# A nanobody interface with RsfS

The target is ribosomal silencing factor RsfS from Atribacterota, a member of a protein family that keeps the ribosomal subunits from joining. The modelled nanobody (VHH) site combines a hydrophobic loop with neighbouring strands that carry aromatic and acidic side chains.

Target sequence: MNPKEKCLIVLEVADEKKMQDVVVLDLRNVFPVADYWIIGSAATFIQTKAIAEEIKKTLDSYSVQPFHIEGFDAGEWILMDYGDVIVHIFREEERQYYQLEKLWRNALLVYSKELQVNKFNEID

Starting nanobody: QLQLVESGGGLVQAGGSMRLSCAASRNIDDLLVGWHRQAPGKQRELVAKIYEDGTLYADSVKGRFTISRDNTKNTVYLQMNSLKVEDTAVYYCAAMKYSYLMGYWGQGTQVTVSS

This is the structural model for those sequences.
């Protein structure tokens, strides 16, 4: 499964689970060892864990397994490493604190539901 | 600080083989390590990535390329077989902490595949 297809499946789950402020960053020119980041948030650590579980369940049904999951037990910042796609699920408070999007200012924004950006049909 | 030094690039005929090496200045057991490439006029792309117990390959190189590591030498390898002209690129070694907050790039090594 290519990285674009992984992103689209994760975005569908994110919408169904009402993940907030979901963005996808194209990192191919700037970031070591990954192509895309998907970043979103939820109000509680219970919701962050539920989102992570549904993402894992759905990708498992396509025989796509994570290499690593970090931060699941606390649920404050869950990282799901699918190799070329990295999923970041923040509790909203932690997202405001870390502001991970600002760290990678040279990344291309290819999806944002809030800003009505969807460039997935235009990326290679 | 971590330094990564690639070696083993050069000119090769299509259908040939080549092995790239990435020597690290220190132990890399706790890092994600991978190979990227950038062909002329193209975006840099992830080619292969190695974990403690798993590997990922780009679809364009599956079955032809193999990533491996030698922990005793702090070195990561990319074995490239059945090379095609479209494999022509600068190949970069890269490493990343599992937090994804700190990463390292090598300087790159040119691979040129001639028909």
């Amino acid at each position: 499964m290519n990285p674009k297809e992984k992103c689209l499946i994760v975005l569908e789950v994110a919408d169904e689970k009402k993940m907030q402020d979901v963005v996808v960053l194209d990192l191919r020119n700037v970031f070591p060892v990954a192509d895309y980041w998907i970043i979103g948030s939820a109000a509680t650590f219970i919701q962050t864990k539920a989102i992570a579980e549904e993402i894992k369940k759905t990708l498992d049904s396509y025989s796509v397994q994570p290499f690593h999951i970090e931060g699941f037990d606390a649920g404050e910042w869950i990282l799901m490493d699918y190799g070329d796609v990295i999923v970041h699920i923040f509790r909203e408070e932690e997202r405001q604190y870390y502001q991970l999007e600002k760290l990678w200012r040279n990344a291309l924004l290819v999806y944002s539901k809030e800003l009505q950006v969807n460039k997935f049909n235009e990326i290679d | 600080q971590l330094q990564l030094v690639e070696s083993g690039g050069g000119l090769v005929q299509a259908g040939g083989s080549m092995r790239l090496s990435c020597a690290a200045s220190r132990n890399i057991d706790d890092l994600l390590v991978g190979w990227h490439r950038q062909a002329p006029g193209k975006q840099r792309e992830l080619v292969a990535k190695i974990y403690e117990d798993g590997t990922l390959y780009a679809d364009s190189v599956k079955g032809r390329f193999t990533i491996s590591r030698d922990n005793t030498k702090n070195t990561v390898y990319l074995q490239m077989n059945s090379l095609k002209v479209e494999d022509t690129a600068v190949y970069y070694c890269a490493a990343m902490k599992y937090s994804y907050l700190m990463g390292y790039w090598g300087q790159g090594t040119q691979v040129t595949v001639s028909s």

Residues are numbered sequentially along each chain, not by an antibody scheme. The structures and the effect of every substitution come from computational prediction rather than measurement. Each variant is built on and compared with the reference, the best design so far, which is initially the starting nanobody.

## CDR2 and CDR3 around the target's Val33 and Asp81

Lys49Phe is predicted to bind far worse than the reference. In CDR2, Lys49 forms a salt bridge with target Asp81, and both packs against target Val33 and Gly83 and hydrogen-bonds to their backbones. Phenylalanine has neither the charge nor the side-chain donors for these bonds, which probably explains why the variant cannot be placed reliably.

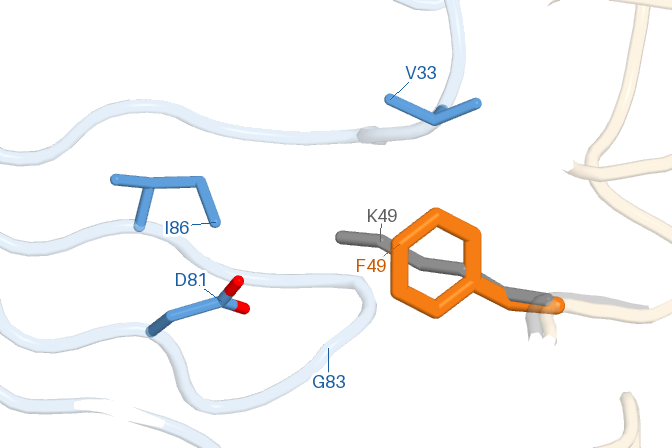
Lys49Phe laid onto the reference pose, with the old side chain in gray, the new one in orange and target Val33, Asp81, Gly83 and Ile86 in blue. Only one of the repeated predictions is pictured each time, with dashes for its possible hydrogen bonds; the text follows the consensus of the predictions, so the two can differ.

Modelled with the target, Met96Gly appears to be a much weaker binder. Met96 in CDR3 lies against target Phe31, Pro32 and Val33, the hydrophobic loop. Glycine removes the side chain that covers this patch, a likely reason that no dependable complex emerges.

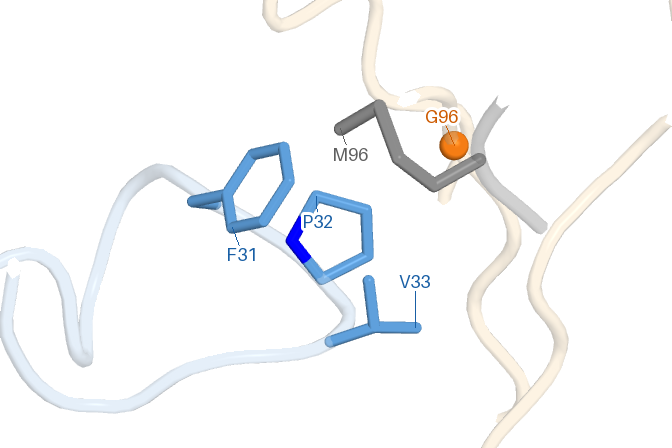
Met96Gly beside target Phe31, Pro32 and Val33.

With Tyr104Ile, the binder performs like the reference in prediction. Either side chain at this CDR3 position only grazes target Pro32, so the aromatic ring seems to add little to the interface. The substitution is not carried forward.

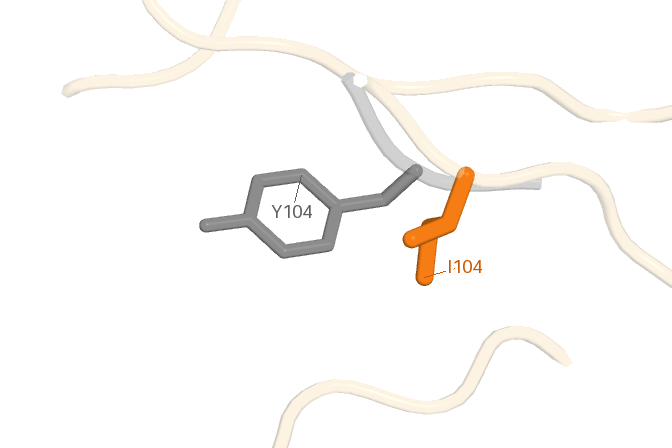
Tyr104Ile, with no target residue near enough to be drawn.

Leu56Ile pushes predicted binding downward. Leu56 in CDR2 rests on target Phe67 and Gly83, whereas the isoleucine variant has no trustworthy placement. The two residues are similarly hydrophobic, so shape is the likelier cause: isoleucine branches next to the backbone and may fit this surface poorly.

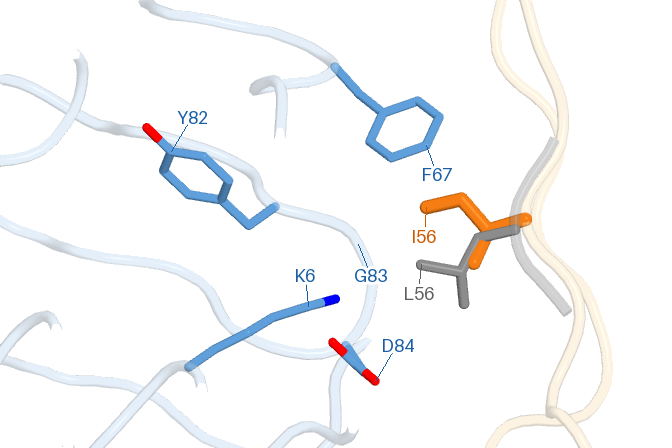
Leu56Ile near target Phe67, Tyr82, Gly83 and Asp84.

Ala94Tyr is computed to be about equivalent to the reference and is not kept. At the base of CDR3, alanine touches target Pro32, while tyrosine meets target Val33. Binder Arg44 gains packing on target Pro32 but loses its backbone hydrogen bond to target Asn29. Binder Tyr100 also reaches target Val33, as binder Leu46 leaves that residue and target Asp84. The gains and losses around the larger ring may roughly cancel.

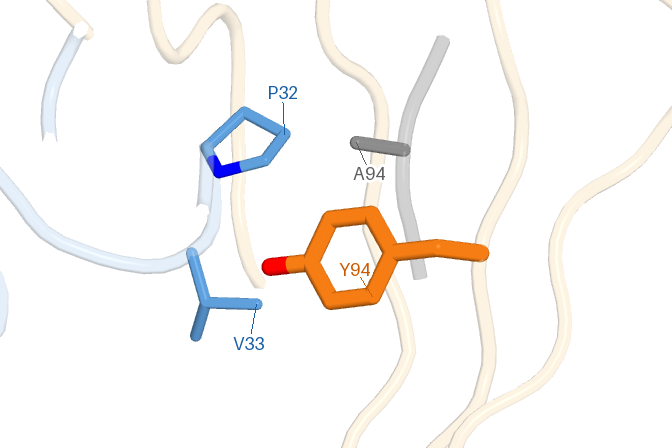
Ala94Tyr beside target Pro32 and Val33.

The Leu56Lys variant looks much weaker as a binder in the model. Leucine's packing on target Phe67 and Gly83 gives way to an uncertain binding arrangement. A charged, flexible side chain is presumably a poor partner for this aromatic patch, where it could lose water without finding a compensating bond.

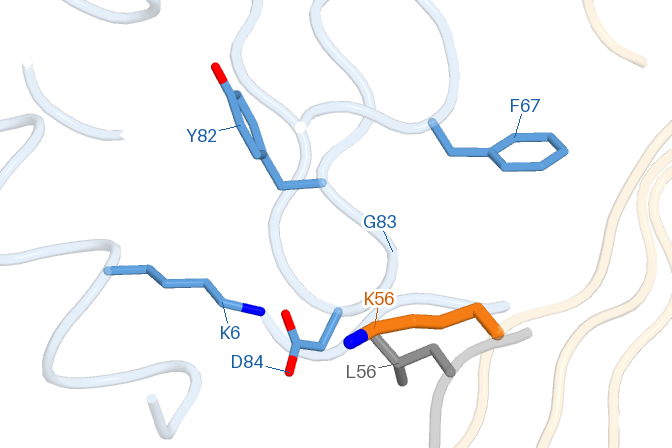
Leu56Lys near target Lys6, Phe67, Gly83 and Asp84.

Tyr51Pro underperforms the reference in prediction. Tyr51 in CDR2 contacts target Phe67, His68 and Asp81, and hydrogen-bonds to the last. With proline, the binder finds no clear orientation. Proline removes the aromatic ring and hydroxyl while also restricting the backbone, and this variant cannot separate those effects.

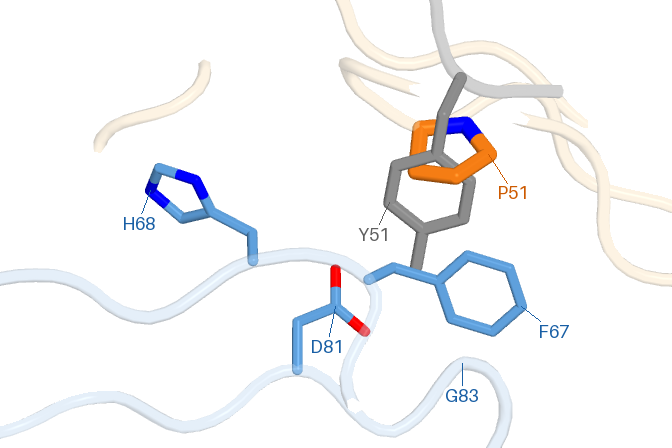
Tyr51Pro with target Phe67, His68, Asp81 and Gly83.

Lys49Val sends expected binding sharply downward, leaving the complex poorly defined. Valine is short and nonpolar, so it cannot reproduce lysine's salt bridge to target Asp81 or its hydrogen bonds to the backbone of target Val33 and Gly83. Since a small side chain and a large ring both fare badly here, lost polar chemistry seems a better explanation than size.

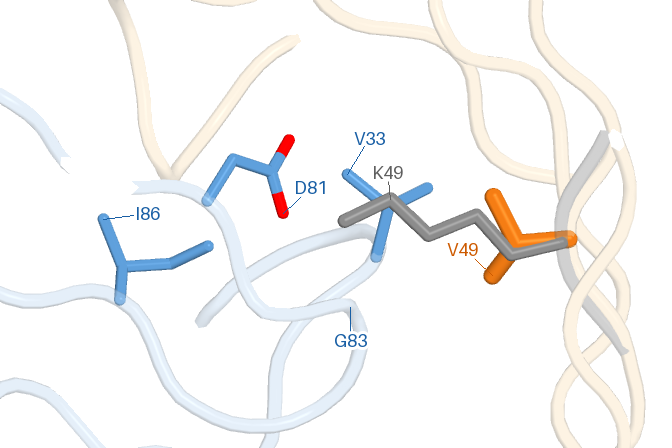
Lys49Val laid onto the reference pose, with target Val33, Asp81, Gly83 and Ile86.

Against the reference, Tyr100Lys comes out about equal in prediction and is not retained. Tyr100 in CDR3 packs against target Phe31, Leu79, Asp81 and Ile86 and hydrogen-bonds to that aspartate, while lysine makes no consistent contact. However, binder Tyr98 picks up packing on target Leu79 and a hydrogen bond to target Asp81, and binder Leu32 reaches target Val33. The neighbouring tyrosine appears to compensate, so a well-connected residue need not be indispensable.

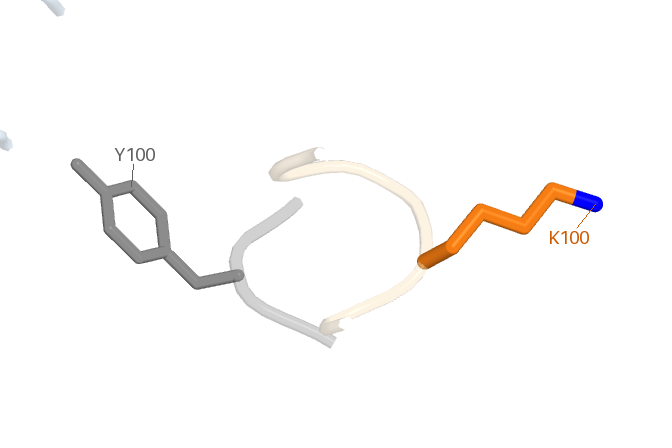
Tyr100Lys with the previous binder laid onto the new pose and no target residue close enough to draw.

Lys49Ile, modelled in the complex, seems a far weaker binder and yields no reliable docking geometry. Isoleucine offers more hydrocarbon than valine, but still nothing to pair with target Asp81 or the backbone oxygens of target Val33 and Gly83. Extra nonpolar surface apparently cannot replace lysine's amino group.

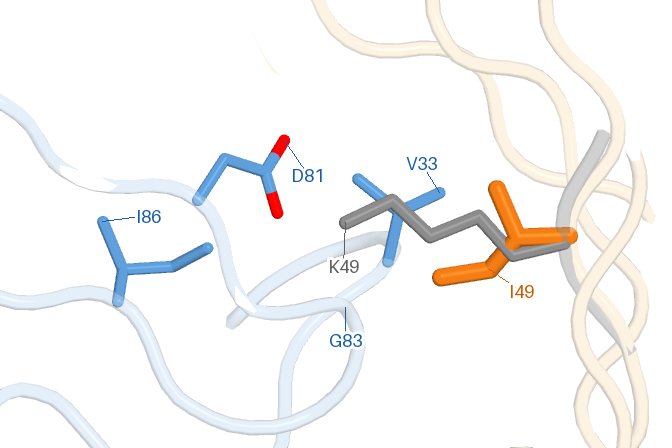
Lys49Ile overlaid on the reference pose near target Val33, Asp81, Gly83 and Ile86.

## The surfaces around the target's Phe67 and Phe31

With Gly54Arg, the binder is predicted to outperform the reference by a wide margin, and it becomes the new reference. Gly54 in CDR2 scarcely reaches target Phe67, whereas arginine lies against it and hydrogen-bonds to its backbone. A long side chain with a polar tip seems well suited to doing both. Binder Leu32 and Lys49 also gain contact with target Phe67, and Leu32 with target Val33. These gains apparently outweigh binder Tyr51 parting from target Asp81 and binder Leu46 from target Asp84.

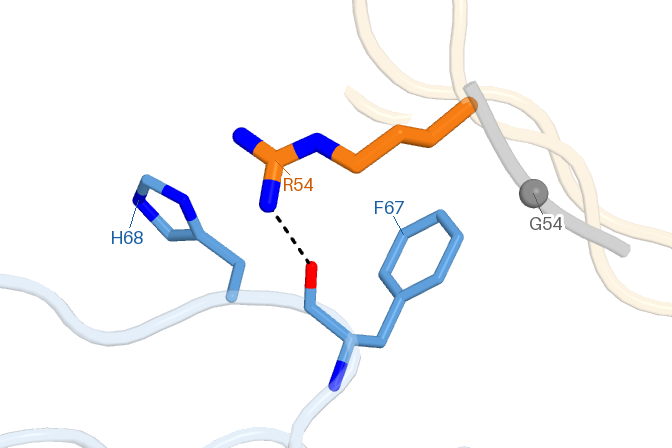
Gly54Arg beside target Phe67 and His68.

Gly103Ala leaves predicted binding essentially where it is. Glycine at this CDR3 position only brushes target Phe31 and Pro32, and alanine's methyl group settles against Phe31. The added contact is probably too small to matter, and the reference keeps glycine.

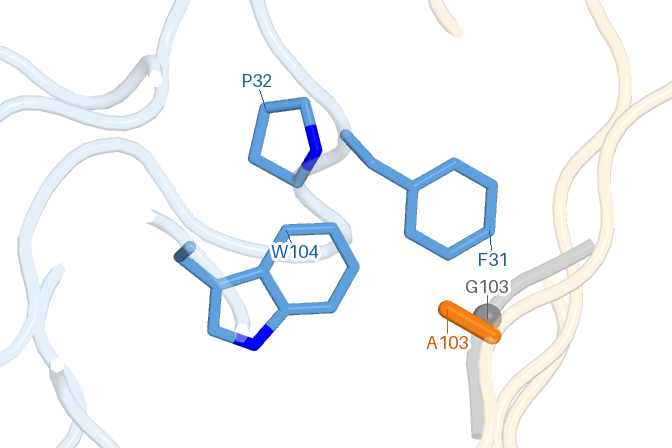
Gly103Ala with target Phe31, Pro32 and Trp104.

Lys49Leu ranks far below the reference in predicted binding, with no convincing placement on the target. In this reference, lysine packs against target Phe67 and Gly83 and retains its backbone hydrogen bonds and its salt bridge to target Asp81. Leucine could plausibly supply packing but not those bonds, and having Arg54 in the binder does not make up for the change.

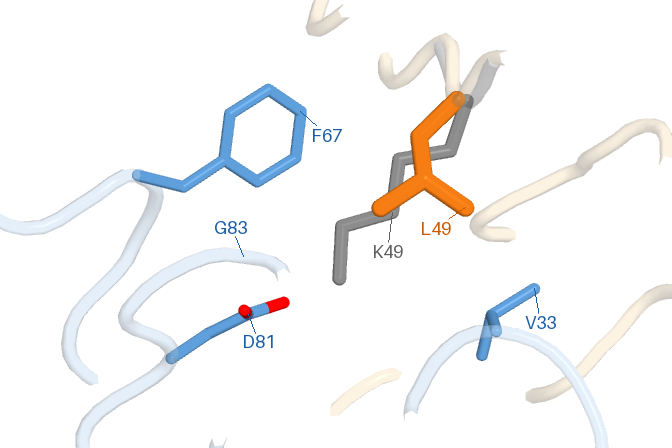
Lys49Leu laid onto the reference pose, with target Val33, Phe67, Asp81 and Gly83.

The modelled Leu56Tyr variant appears to be a stronger binder and becomes the reference, with Arg54 retained. Tyrosine contacts target Phe67 and Gly83, just as leucine does, while binder Tyr98 loses its contact with target Glu70. The contacts alone do not explain the gain. A flat ring may fit this patch better than leucine, which would agree with the poor results for isoleucine and lysine.

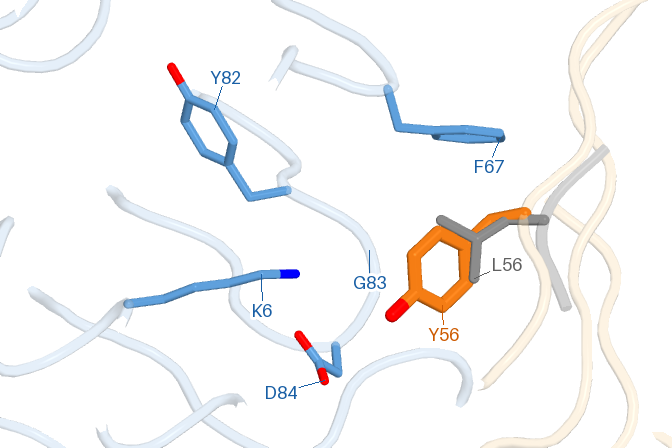
Leu56Tyr near target Phe67, Tyr82, Gly83 and Asp84.

## CDR1 and CDR3 along the hydrophobic loop

Leu32Val outperforms the reference in prediction and is carried forward alongside Arg54 and Tyr56. In CDR1, leucine touches target Val33 and Phe67, while the shorter valine keeps only the Val33 contact. Elsewhere, binder Asp59 gains a hydrogen bond to the backbone of target Met1, and binder Leu101 meets target Phe31. The benefit may be indirect, with a smaller side chain letting the surrounding interface settle.

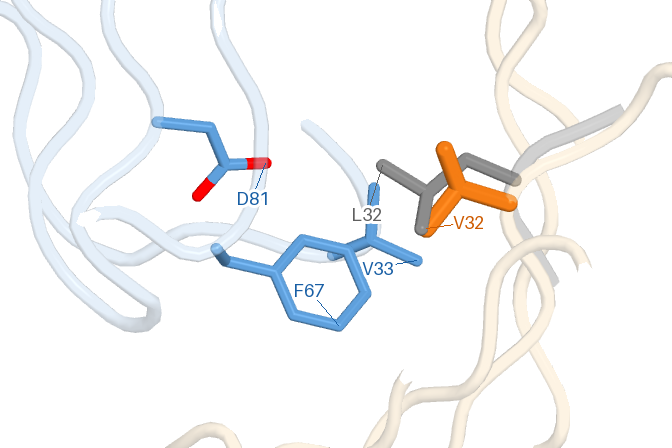
Leu32Val with target Val33, Phe67 and Asp81.

Ala95Asp drives computed binding steeply downward. Alanine at this CDR3 position lightly touches target Pro32 and Val33; aspartate holds no lasting contact, and the binder shifts. Framework His36 loses its packing on target Pro32 and its hydrogen bond to the backbone of target Val33, while binder Val32 moves from target Val33 to His68. New contacts by binder Gln43 and Met96 do not compensate. A charge so near the hydrophobic loop may disturb how the base of CDR3 sits.

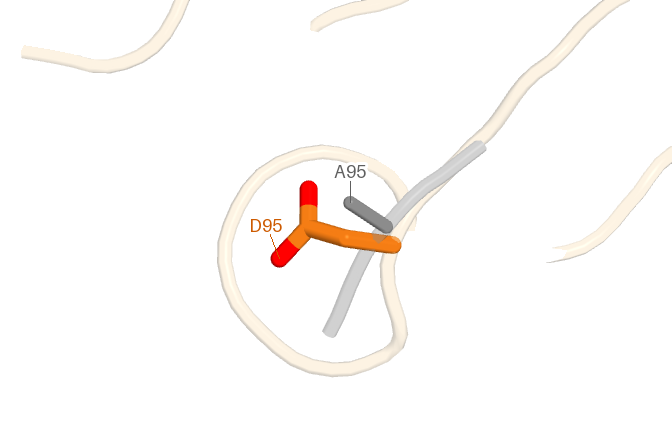
Ala95Asp with the previous binder laid onto the new pose and no target residue within drawing range.

Lys97Ser is predicted to be about equivalent to the reference and is not adopted. Neither residue at this CDR3 position engages the target consistently, which may be why length and charge matter little. Binder Leu101 loses its contact with target Phe31 at no evident cost.

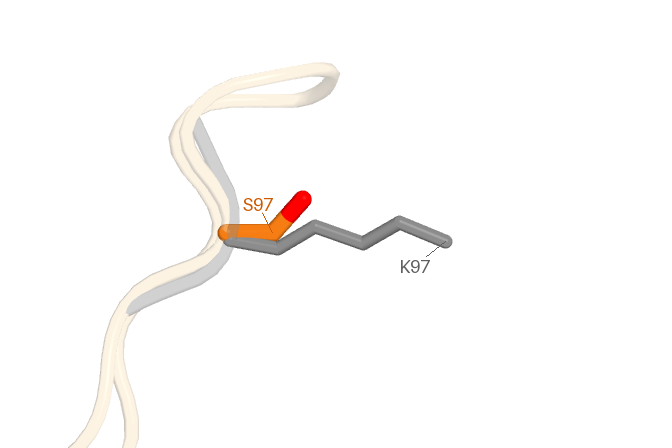
Lys97Ser, with no target residue close enough to appear.

In the modelled complex, Met96Tyr seems a weaker binder, so methionine stays. Methionine here packs against target Phe31 and Val33. Tyrosine keeps both, adds target Pro32 and hydrogen-bonds to target Asp81, so the contacts do not account for the decline. One possibility is that a rigid ring fits less comfortably than flexible methionine in a space that glycine leaves unfilled.

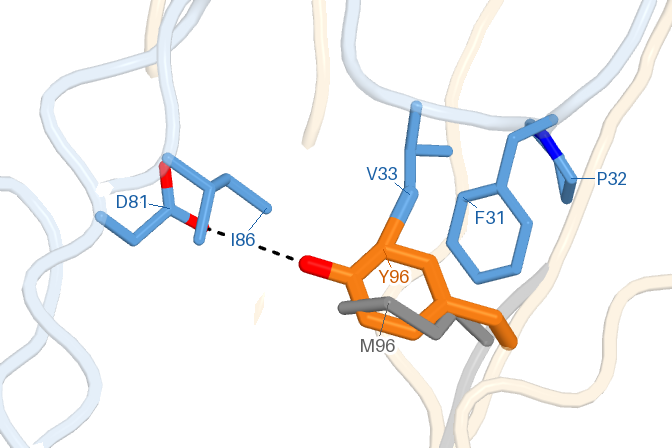
Met96Tyr among target Phe31, Pro32, Val33, Asp81 and Ile86.

## The whole interface

The best design overall is Leu32Val/Gly54Arg/Leu56Tyr. It is predicted to bind far better than the starting nanobody, and its interface is modelled with confidence.

Final sequence: QLQLVESGGGLVQAGGSMRLSCAASRNIDDLVVGWHRQAPGKQRELVAKIYEDRTYYADSVKGRFTISRDNTKNTVYLQMNSLKVEDTAVYYCAAMKYSYLMGYWGQGTQVTVSS

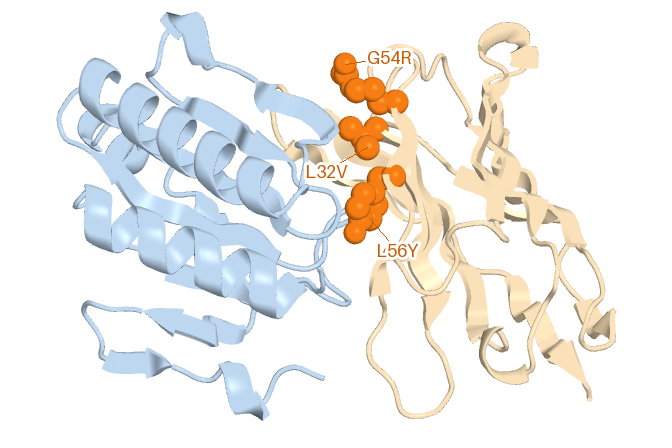
The final complex, with the target in pale blue, the binder in pale orange and the side chains of Leu32Val/Gly54Arg/Leu56Tyr as orange spheres.

The predictions favor a binder that covers the target's hydrophobic loop while satisfying the polar groups next to it. The clearest preference is for lysine at binder position 49, which joins target Asp81 and the backbone of target Val33 and Gly83. Around target Phe67, they favor binder Tyr51 for packing, Arg54 for reach and hydrogen bonding, and an aromatic Tyr56. In the final model, Arg54 also hydrogen-bonds to target His68, and Tyr56 to target Asp84.

Over target Phe31, Pro32 and Val33, the preferred binder side chains are nonpolar and moderately sized: flexible Met96 and compact Val32. Framework His36, Leu46 and Trp105 also cover this loop, while binder Tyr98 bonds to target Asp81 and binder Leu101 meets a patch including target Phe31, Trp37 and Trp77. No variant tests those supporting positions directly.

The predictions argue against nonpolar replacements for binder Lys49, proline at 51, isoleucine or lysine at 56, aspartate at 95, and glycine or tyrosine at 96. Binder positions 94, 97, 100, 103 and 104 each tolerate the one substitution tried, with no expected gain. Overall, they favor keeping the lysine anchor, enclosing target Phe67 with CDR2, and fitting the hydrophobic loop closely without adding charge beside it.